# Reshaping a nanobody against a Lacticaseibacillus dithiol-disulfide isomerase

The starting design was a nanobody (VHH) of 114 residues, seated on a mostly helical face of a dithiol-disulfide isomerase from Lacticaseibacillus. Every structure and binding outcome here was computed, and none was measured in the laboratory.

Target sequence (possibly a single domain): MLELFLFINPIGSRCREAELIVQRLSSELTQKISLRFVPLVNFKVIDQYMADAHLDSHNLALRNQLFDTAYQLAVDYKAAQFQGNQKARKLLIMEQAHMTIPVAPYDQETAYECLEAVGFDLDAFRDDRRREEMHHCLASDQAIAVEMGITKTPAVVIMNSASAGDGLRLGNLKSYERFKSVVQKIITQPEIQPSKDLFHVLQ

Starting nanobody: DVQLQESGGGLVQAGGSLRLSCAASGSDYPILVMGWWRQAPGKEREFVARIMPSGAARLADSVKGRFTISIDSAENTLALQMNRLKPEDTAVYYCFAVALSDYWGQGTQVTVSS

Modelled complex:
Amino acid sequence: MLELFLFINPIGSRCREAELIVQRLSSELTQKISLRFVPLVNFKVIDQYMADAHLDSHNLALRNQLFDTAYQLAVDYKAAQFQGNQKARKLLIMEQAHMTIPVAPYDQETAYECLEAVGFDLDAFRDDRRREEMHHCLASDQAIAVEMGITKTPAVVIMNSASAGDGLRLGNLKSYERFKSVVQKIITQPEIQPSKDLFHVLQ
Amino acid sequence: DVQLQESGGGLVQAGGSLRLSCAASGSDYPILVMGWWRQAPGKEREFVARIMPSGAARLADSVKGRFTISIDSAENTLALQMNRLKPEDTAVYYCFAVALSDYWGQGTQVTVSS
């Protein structure tokens, strides 16, 4: 079984593109893969976003607003997972299209429009979002990133549960076709042992 | 990936109406939102309206009650009905769509004379 972890900044445009690429691959492959988005919301990730967008990280009001938008999107994603991981991924992608181009303050009305468009039970979502364990879910995601050595987003880790080792890390997801080729190679040749820099060489 | 073509701009007297259209084609990814931004001379682009494929719409406060946005999701064709036009509505109107990335049309000029 292949497990694919995508580590993301919820407000990052490169992260949203990576989400779409891996979601498309998951839907088009005949082999079932386990796809998991791992939202990372901390100020290191926000500072990276601000640097990439040529924004001044010393603007503390903006920095705090960006953090809050990213945090609220991550909470929505974690709450949405109670109604299914695929639906939760669709929600996050739709919310990002409406609230992060450009990044704006989180808007609950827009979030509920997205929930309706994807087909969520709104009352169940509201109850799940209020659960105290939401903070634990986000903290658990941070711990997974630390354990896997993730320092930048987006990042993809591909694990084969039949293989020994730490899995294969991809740092640069440039195209659907190249990503598809790599994943199909891993599926058909499971005895290949990944190296730390395998996909840097394959680019 | 997505190609956008606007039409329907032109010159109109204040109080008049125009209907803008935007056709979208060529996406390997779902179109998640379509809409309109505008740019008046010497100003930054400003949001006008957007619509989800579900039909859920949002308009800028400055155009609420005067403009209506609609989409034919089967044909990926977006329309903006602009009524009771004012000279302040004079701008280049850009269609936009979000799929893999954000995509923009070339723009269509709307000029409202007093």

Numbering runs sequentially along each chain, not by an antibody scheme. The binder's CDR1 lay against target Leu20, Arg24, Ala97 and His98. Its CDR2 presented arginines to the target's acidic Asp107, Glu109 and Glu113, while CDR3 met target Arg16, Glu17, Leu20 and Ile101. Each trial applied one or more swaps to the incumbent, the best design so far, and was judged against it.

## Trial 1: L32S

Binder Leu32, in CDR1, rested against target Ala97 and was swapped for serine. The bottom line on L32S was poorer predicted binding. No reliable pose emerged, but serine may have been too short to reach the target helix. The starting design stayed.

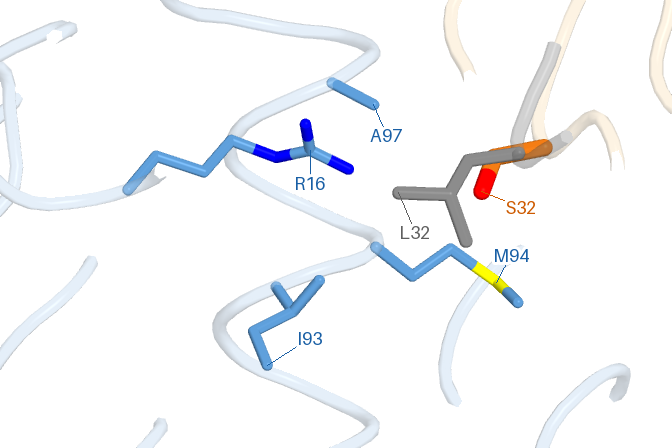
L32S is shown with target Arg16, Ile93, Met94 and Ala97, with the old side chain gray, the new one orange and the target's residues blue. Only one of the repeated predictions is pictured each time, with dashes for its possible hydrogen bonds; the text counts only contacts that most of the models share.

## Trial 2: Y29K+V33P+A56V

In CDR1, binder Tyr29 touched target Leu20 and Arg24, and binder Val33 touched target His98. CDR2's Ala56 met target Glu113. For this variant, binding was expected to be far weaker than the incumbent's. Its placement was uncertain, and no single swap could be blamed.

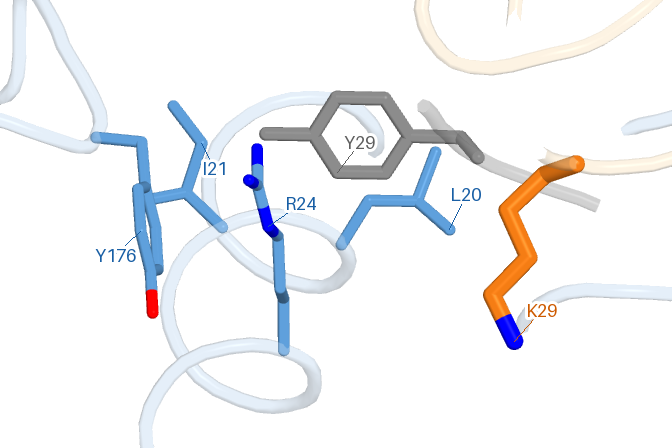
Y29K is overlaid on the earlier pose, with target Leu20, Ile21, Arg24 and Tyr176.

## Trial 3: S101N

Binder Ser101, in CDR3, hydrogen-bonded to target Glu17. Under S101N, predicted affinity moved sharply downward, and the new contacts could not be established. Asparagine can also form hydrogen bonds, so its extra bulk was a plausible cause.

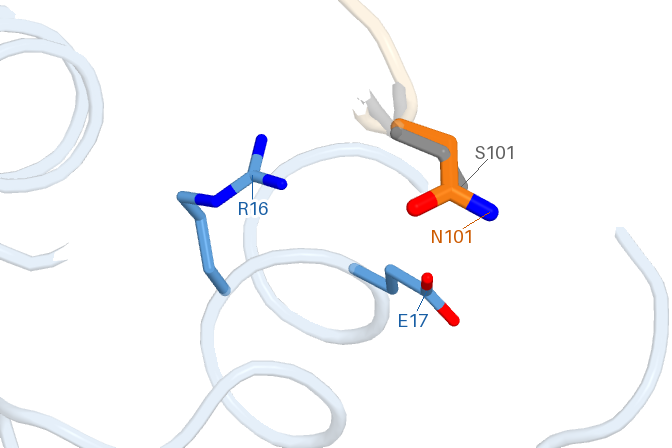
S101N is overlaid on the earlier pose, with target Arg16 and Glu17.

## Trial 4: D102N

Binder Asp102, in CDR3, leaned on target Ile101. As I read the prediction, D102N was a gain for binding, and the variant became the incumbent. Asparagine touched the same residue, so the contacts did not explain the gain. Possibly a neutral group of similar shape was easier than a charge to hold beside a hydrophobic side chain.

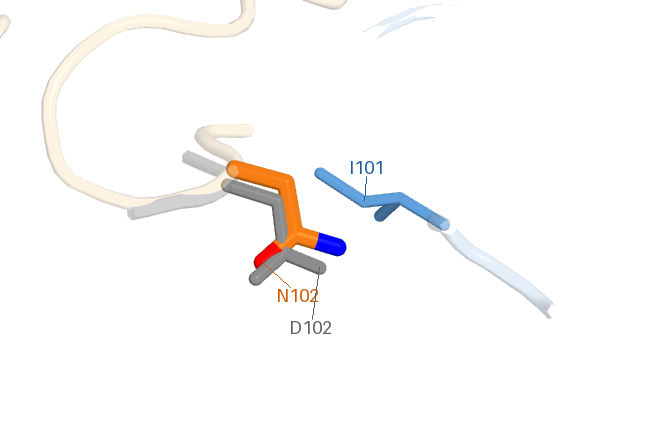
D102N is shown with target Ile101.

## Trial 5: Y29F+L32F+R58P

In the incumbent, binder Tyr29 touched target Leu20, Ile21 and Arg24, and binder Leu32 touched target Ile93, Met94 and Ala97. CDR2's Arg58 formed salt bridges with target Asp107, Glu109 and Glu113 and hydrogen-bonded to Thr110. The modelled interface after these swaps was plausibly far less stable, with no dependable pose. Proline could not have supplied those salt bridges, though either phenylalanine might also have hurt.

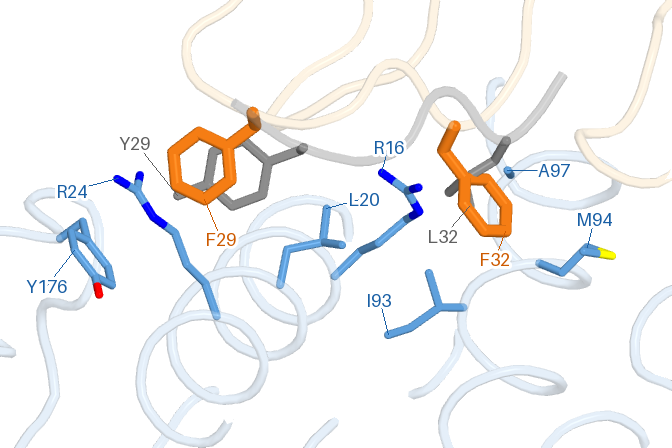
L32F and Y29F are shown with target Arg16, Leu20, Arg24, Ile93, Met94, Ala97 and Tyr176.

## Trial 6: R50Q+A99Q+S101Y

Binder Arg50, in CDR2, lay on target His98 and paired with Glu113. In CDR3, Ala99 made a backbone hydrogen bond to target Arg16, while binder Ser101 now only grazed target Arg16 and Glu17. The verdict was much poorer predicted binding. The complex was poorly defined, leaving lost charge pairing and a crowded CDR3 as possible causes.

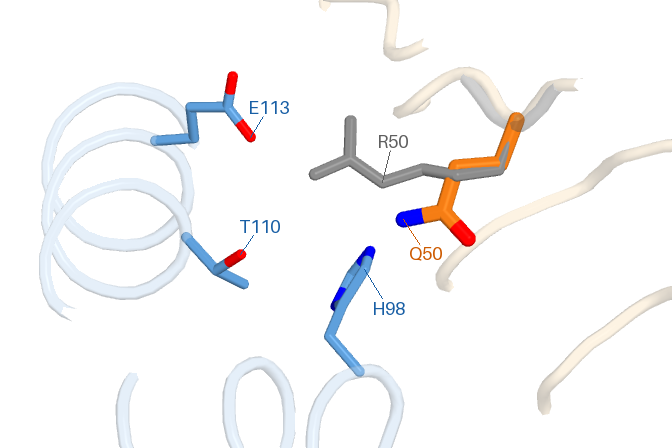
R50Q is overlaid on the earlier pose, with target His98, Thr110 and Glu113.

## Trial 7: S101D

Binder Ser101, at the fringe of target Arg16 and Glu17, became aspartate. For this variant, expected binding was much weaker than the incumbent's. The new carboxylate sat near target Glu17, and binder Leu100 lost its backbone hydrogen bond to target Arg16. Repulsion between the acids probably disturbed the loop, which suggested that even a marginal position could affect its neighbours.

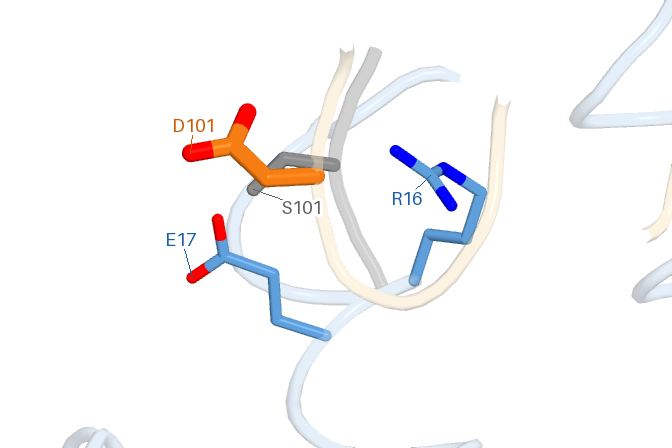
S101D is shown with target Arg16 and Glu17.

## Trial 8: D28E+Y29N+P53S

CDR1's Asp28 rested on target Arg24, binder Tyr29 covered target Leu20, Ile21 and Arg24, and CDR2's Pro53 brushed target Met94. Under these swaps, computed affinity fell steeply. The binder could not be placed reliably. Losing the aromatic ring was one candidate cause, but the swaps were not separated.

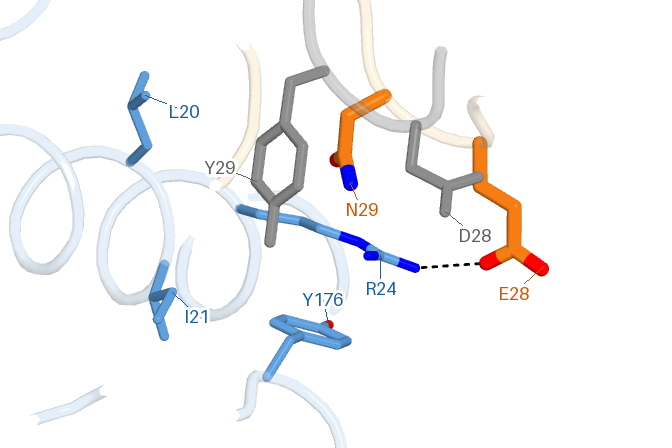
Y29N and D28E are shown with target Leu20, Ile21, Arg24 and Tyr176.

## Trial 9: Y29K

Binder Tyr29, lying across target Leu20, Ile21 and Arg24, became lysine with no accompanying swap. To my eye, Y29K was a large loss for predicted binding. No trustworthy pose resulted. Lysine probably covered the hydrophobic patch poorly while bringing positive charge near target Arg24.

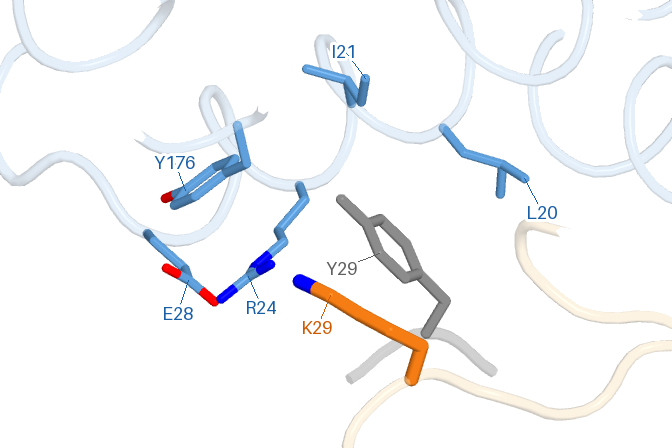
Y29K is overlaid on the earlier pose, with the target's Leu20, Ile21, Arg24, Glu28 and Tyr176.

## Trial 10: L100S

Binder Leu100, in CDR3, nestled against target Glu17 and Leu20 and made a backbone hydrogen bond to Arg16. After L100S, the modelled interface was plausibly much less stable, and its geometry was unclear. Serine retains the same backbone groups, so lost side-chain packing seemed the likelier explanation.

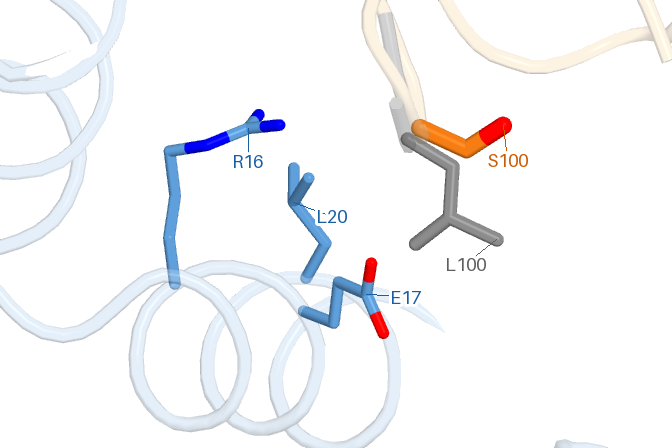
L100S is overlaid on the earlier pose, with target Arg16, Glu17 and Leu20.

## Trial 11: Y29R+L32I+L100V

Binder Tyr29 and Leu100 both touched the target helix around Leu20, while binder Leu32 met target Ile93, Met94 and Ala97. The bottom line was far poorer predicted binding, without a settled pose. The new arginine might have repelled target Arg24, or the beta-branched replacements might have fitted badly.

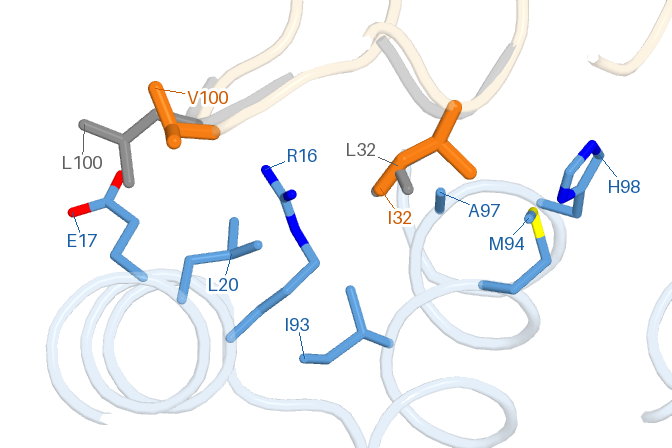
L32I and L100V are overlaid on the earlier pose, with target Arg16, Glu17, Leu20, Ile93, Met94, Ala97 and His98.

## Trial 12: V33K

Binder Val33, in CDR1, sat against target His98. For the V33K variant, binding was expected to be stronger than the incumbent's, and the swap was carried forward with D102N. Lysine kept that contact and hydrogen-bonded to the backbone of target Ala97 and Ile101. Binder Leu32 also gained a backbone hydrogen bond to target His98, and binder Pro53 settled onto target Met94. Lysine's length probably let it reach free carbonyls near the helix end, to which valine's side chain could offer no bond.

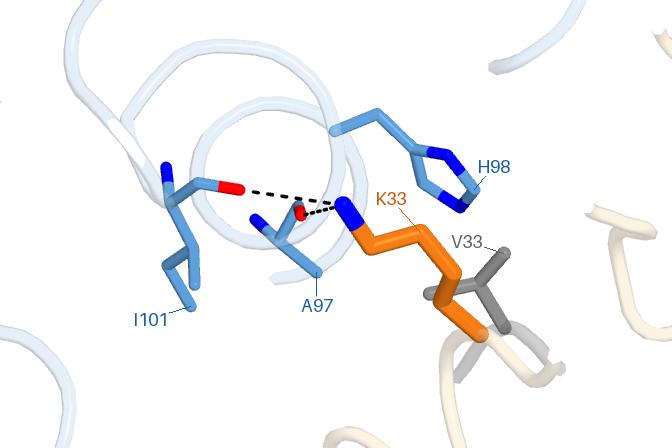
V33K is shown with target Ala97, His98 and Ile101.

## Trial 13: R58L

Binder Arg58 bridged target Asp107, Glu109 and Glu113 and hydrogen-bonded to Thr110. Under R58L, predicted affinity dropped a long way, and the docking became uncertain. Leucine's side chain offers neither charge nor hydrogen bonds, so it probably left this acidic cluster poorly partnered.

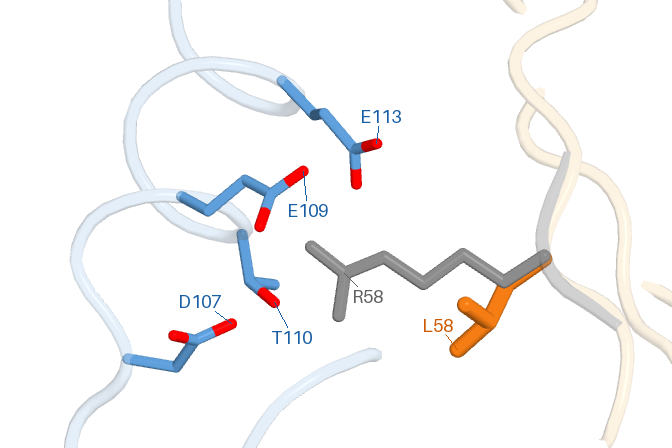
R58L is overlaid on the earlier pose, with target Asp107, Glu109, Thr110 and Glu113.

## Trial 14: N102I

Binder Asn102, in contact with target Ile101, became isoleucine. The way I saw it, N102I was a heavy loss for predicted binding. There were no dependable contacts to explain it. Despite the hydrophobic neighbour, a beta-branched residue may have suited the loop's shape badly.

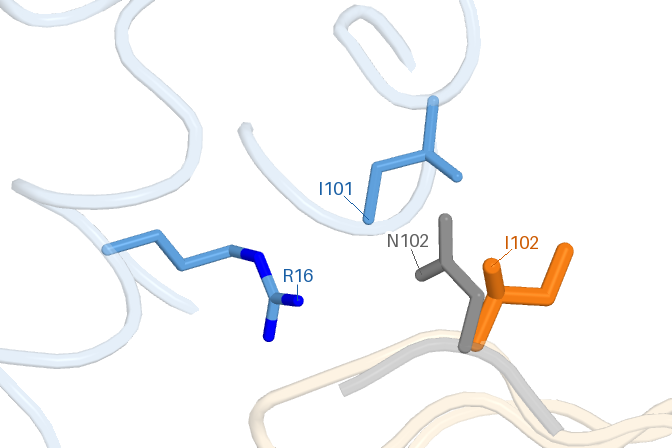
N102I is overlaid on the earlier pose, with target Arg16 and Ile101.

## Trial 15: Y29S

Binder Tyr29 still covered target Leu20, Ile21 and Arg24, and now also hydrogen-bonded to that arginine. The computed interface after Y29S was plausibly far less stable, with no clear binding arrangement. Serine kept a hydroxyl, suggesting that the ring's reach and surface were what mattered.

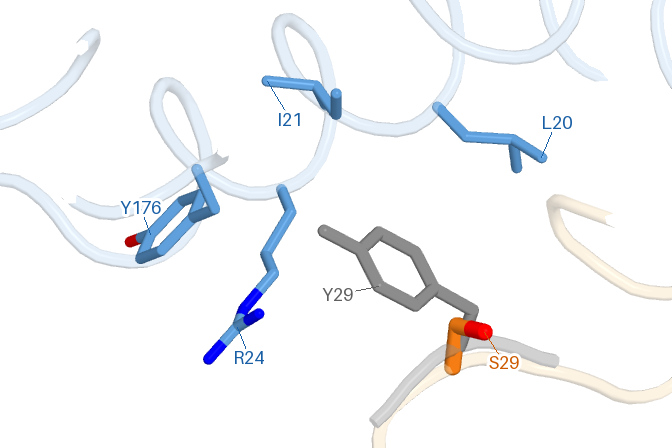
Y29S is overlaid on the earlier pose, with target Leu20, Ile21, Arg24 and Tyr176.

## Trial 16: N102K

Binder Asn102, beside target Ile101, was swapped for lysine. The upshot was much poorer predicted binding, and the pose was unresolved. Asparagine had now outperformed aspartate, isoleucine and lysine, which pointed to a preference for a compact, neutral, polar residue.

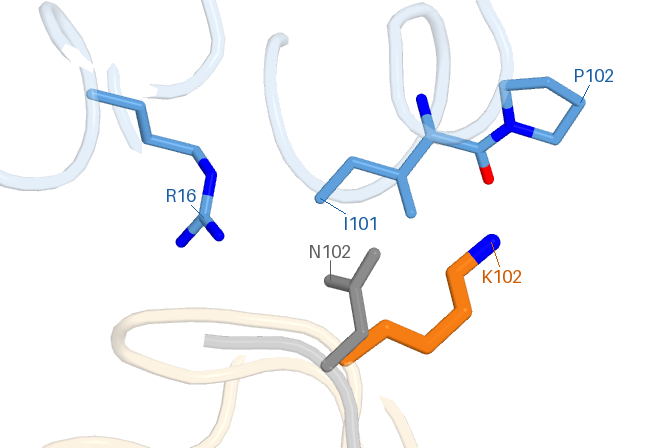
N102K is overlaid on the earlier pose, with target Arg16, Ile101 and Pro102.

## Trial 17: S101Q

Binder Ser101, only skimming target Arg16 and Glu17, became glutamine. For this variant, expected binding was far weaker than the incumbent's, and no convincing placement emerged. Every replacement tried here was larger than serine, so limited room or a sensitive loop conformation could account for them all.

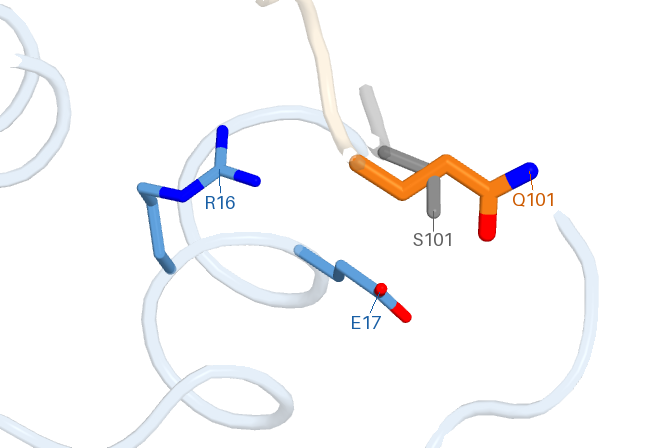
S101Q is overlaid on the earlier pose, with target Arg16 and Glu17.

## Trial 18: D28E+L32E+S54G

Binder Asp28 touched target Arg24, and CDR2's Ser54 touched target Ala117. Binder Leu32 lay against target Ile93, Met94 and Ala97, with a backbone hydrogen bond to His98. Under these swaps, predicted affinity moved upward, and the variant became the incumbent.

Binder Glu28 formed a salt bridge with target Arg24. Binder Glu32 retained the contact with target Met94 and the bond to His98, while binder Gly54 made no consistent contact. The longer acid's reach at position 28 may have helped, but no swap was isolated, and D28E had also appeared in the much weaker variant of trial 8.

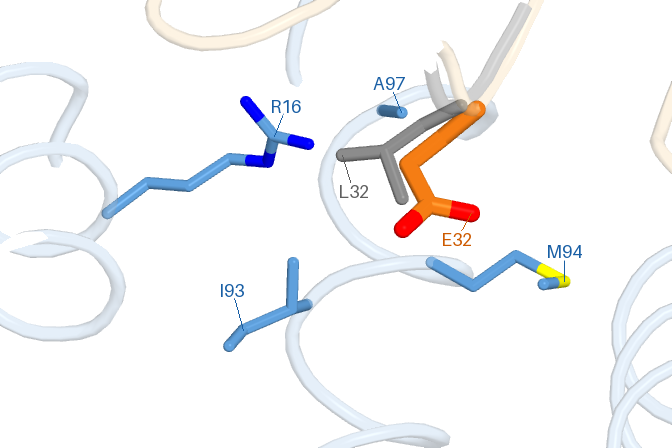
L32E is shown with target Arg16, Ile93, Met94 and Ala97.

## The final design

The best design overall carried D28E+L32E+V33K+S54G+D102N. It had a confidently modelled interface and was predicted to bind far better than the start.

Final sequence: DVQLQESGGGLVQAGGSLRLSCAASGSEYPIEKMGWWRQAPGKEREFVARIMPGGAARLADSVKGRFTISIDSAENTLALQMNRLKPEDTAVYYCFAVALSNYWGQGTQVTVSS

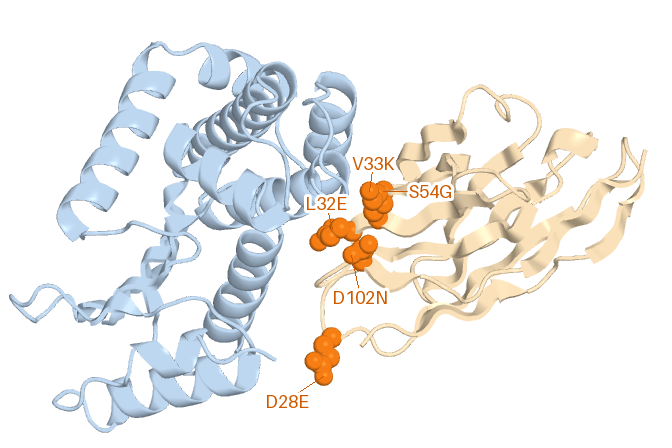
The whole final complex is shown with the target pale blue, the binder pale orange and the side chains that differ from the start as orange spheres.

## What this target wants from a binder

Along the target helix bearing Leu20 and Arg24, the predictions favored substantial packing surfaces: tyrosine at binder position 29 and leucine at 100. Opposite the target's acidic cluster, they favored arginine at binder position 58. Binder Arg50 and Glu28 also paired with opposite charges, although neither position was tested alone.

Near target Ala97, His98 and Ile101, the predictions preferred a long hydrogen-bond donor, lysine, at binder position 33 and a compact neutral amide, asparagine, at binder position 102. The binder's position 101 did best as a small serine. Its position 32 accommodated leucine or, alongside other swaps, glutamate, suggesting that reach mattered more there than hydrophobicity.

The predictions argued against shrinking binder residues 29, 32 or 100 to serine, placing lysine at 29, or removing the charge at 58. In CDR3, they also disfavored isoleucine or lysine at 102 and every larger residue tried at 101, including an acid facing target Glu17.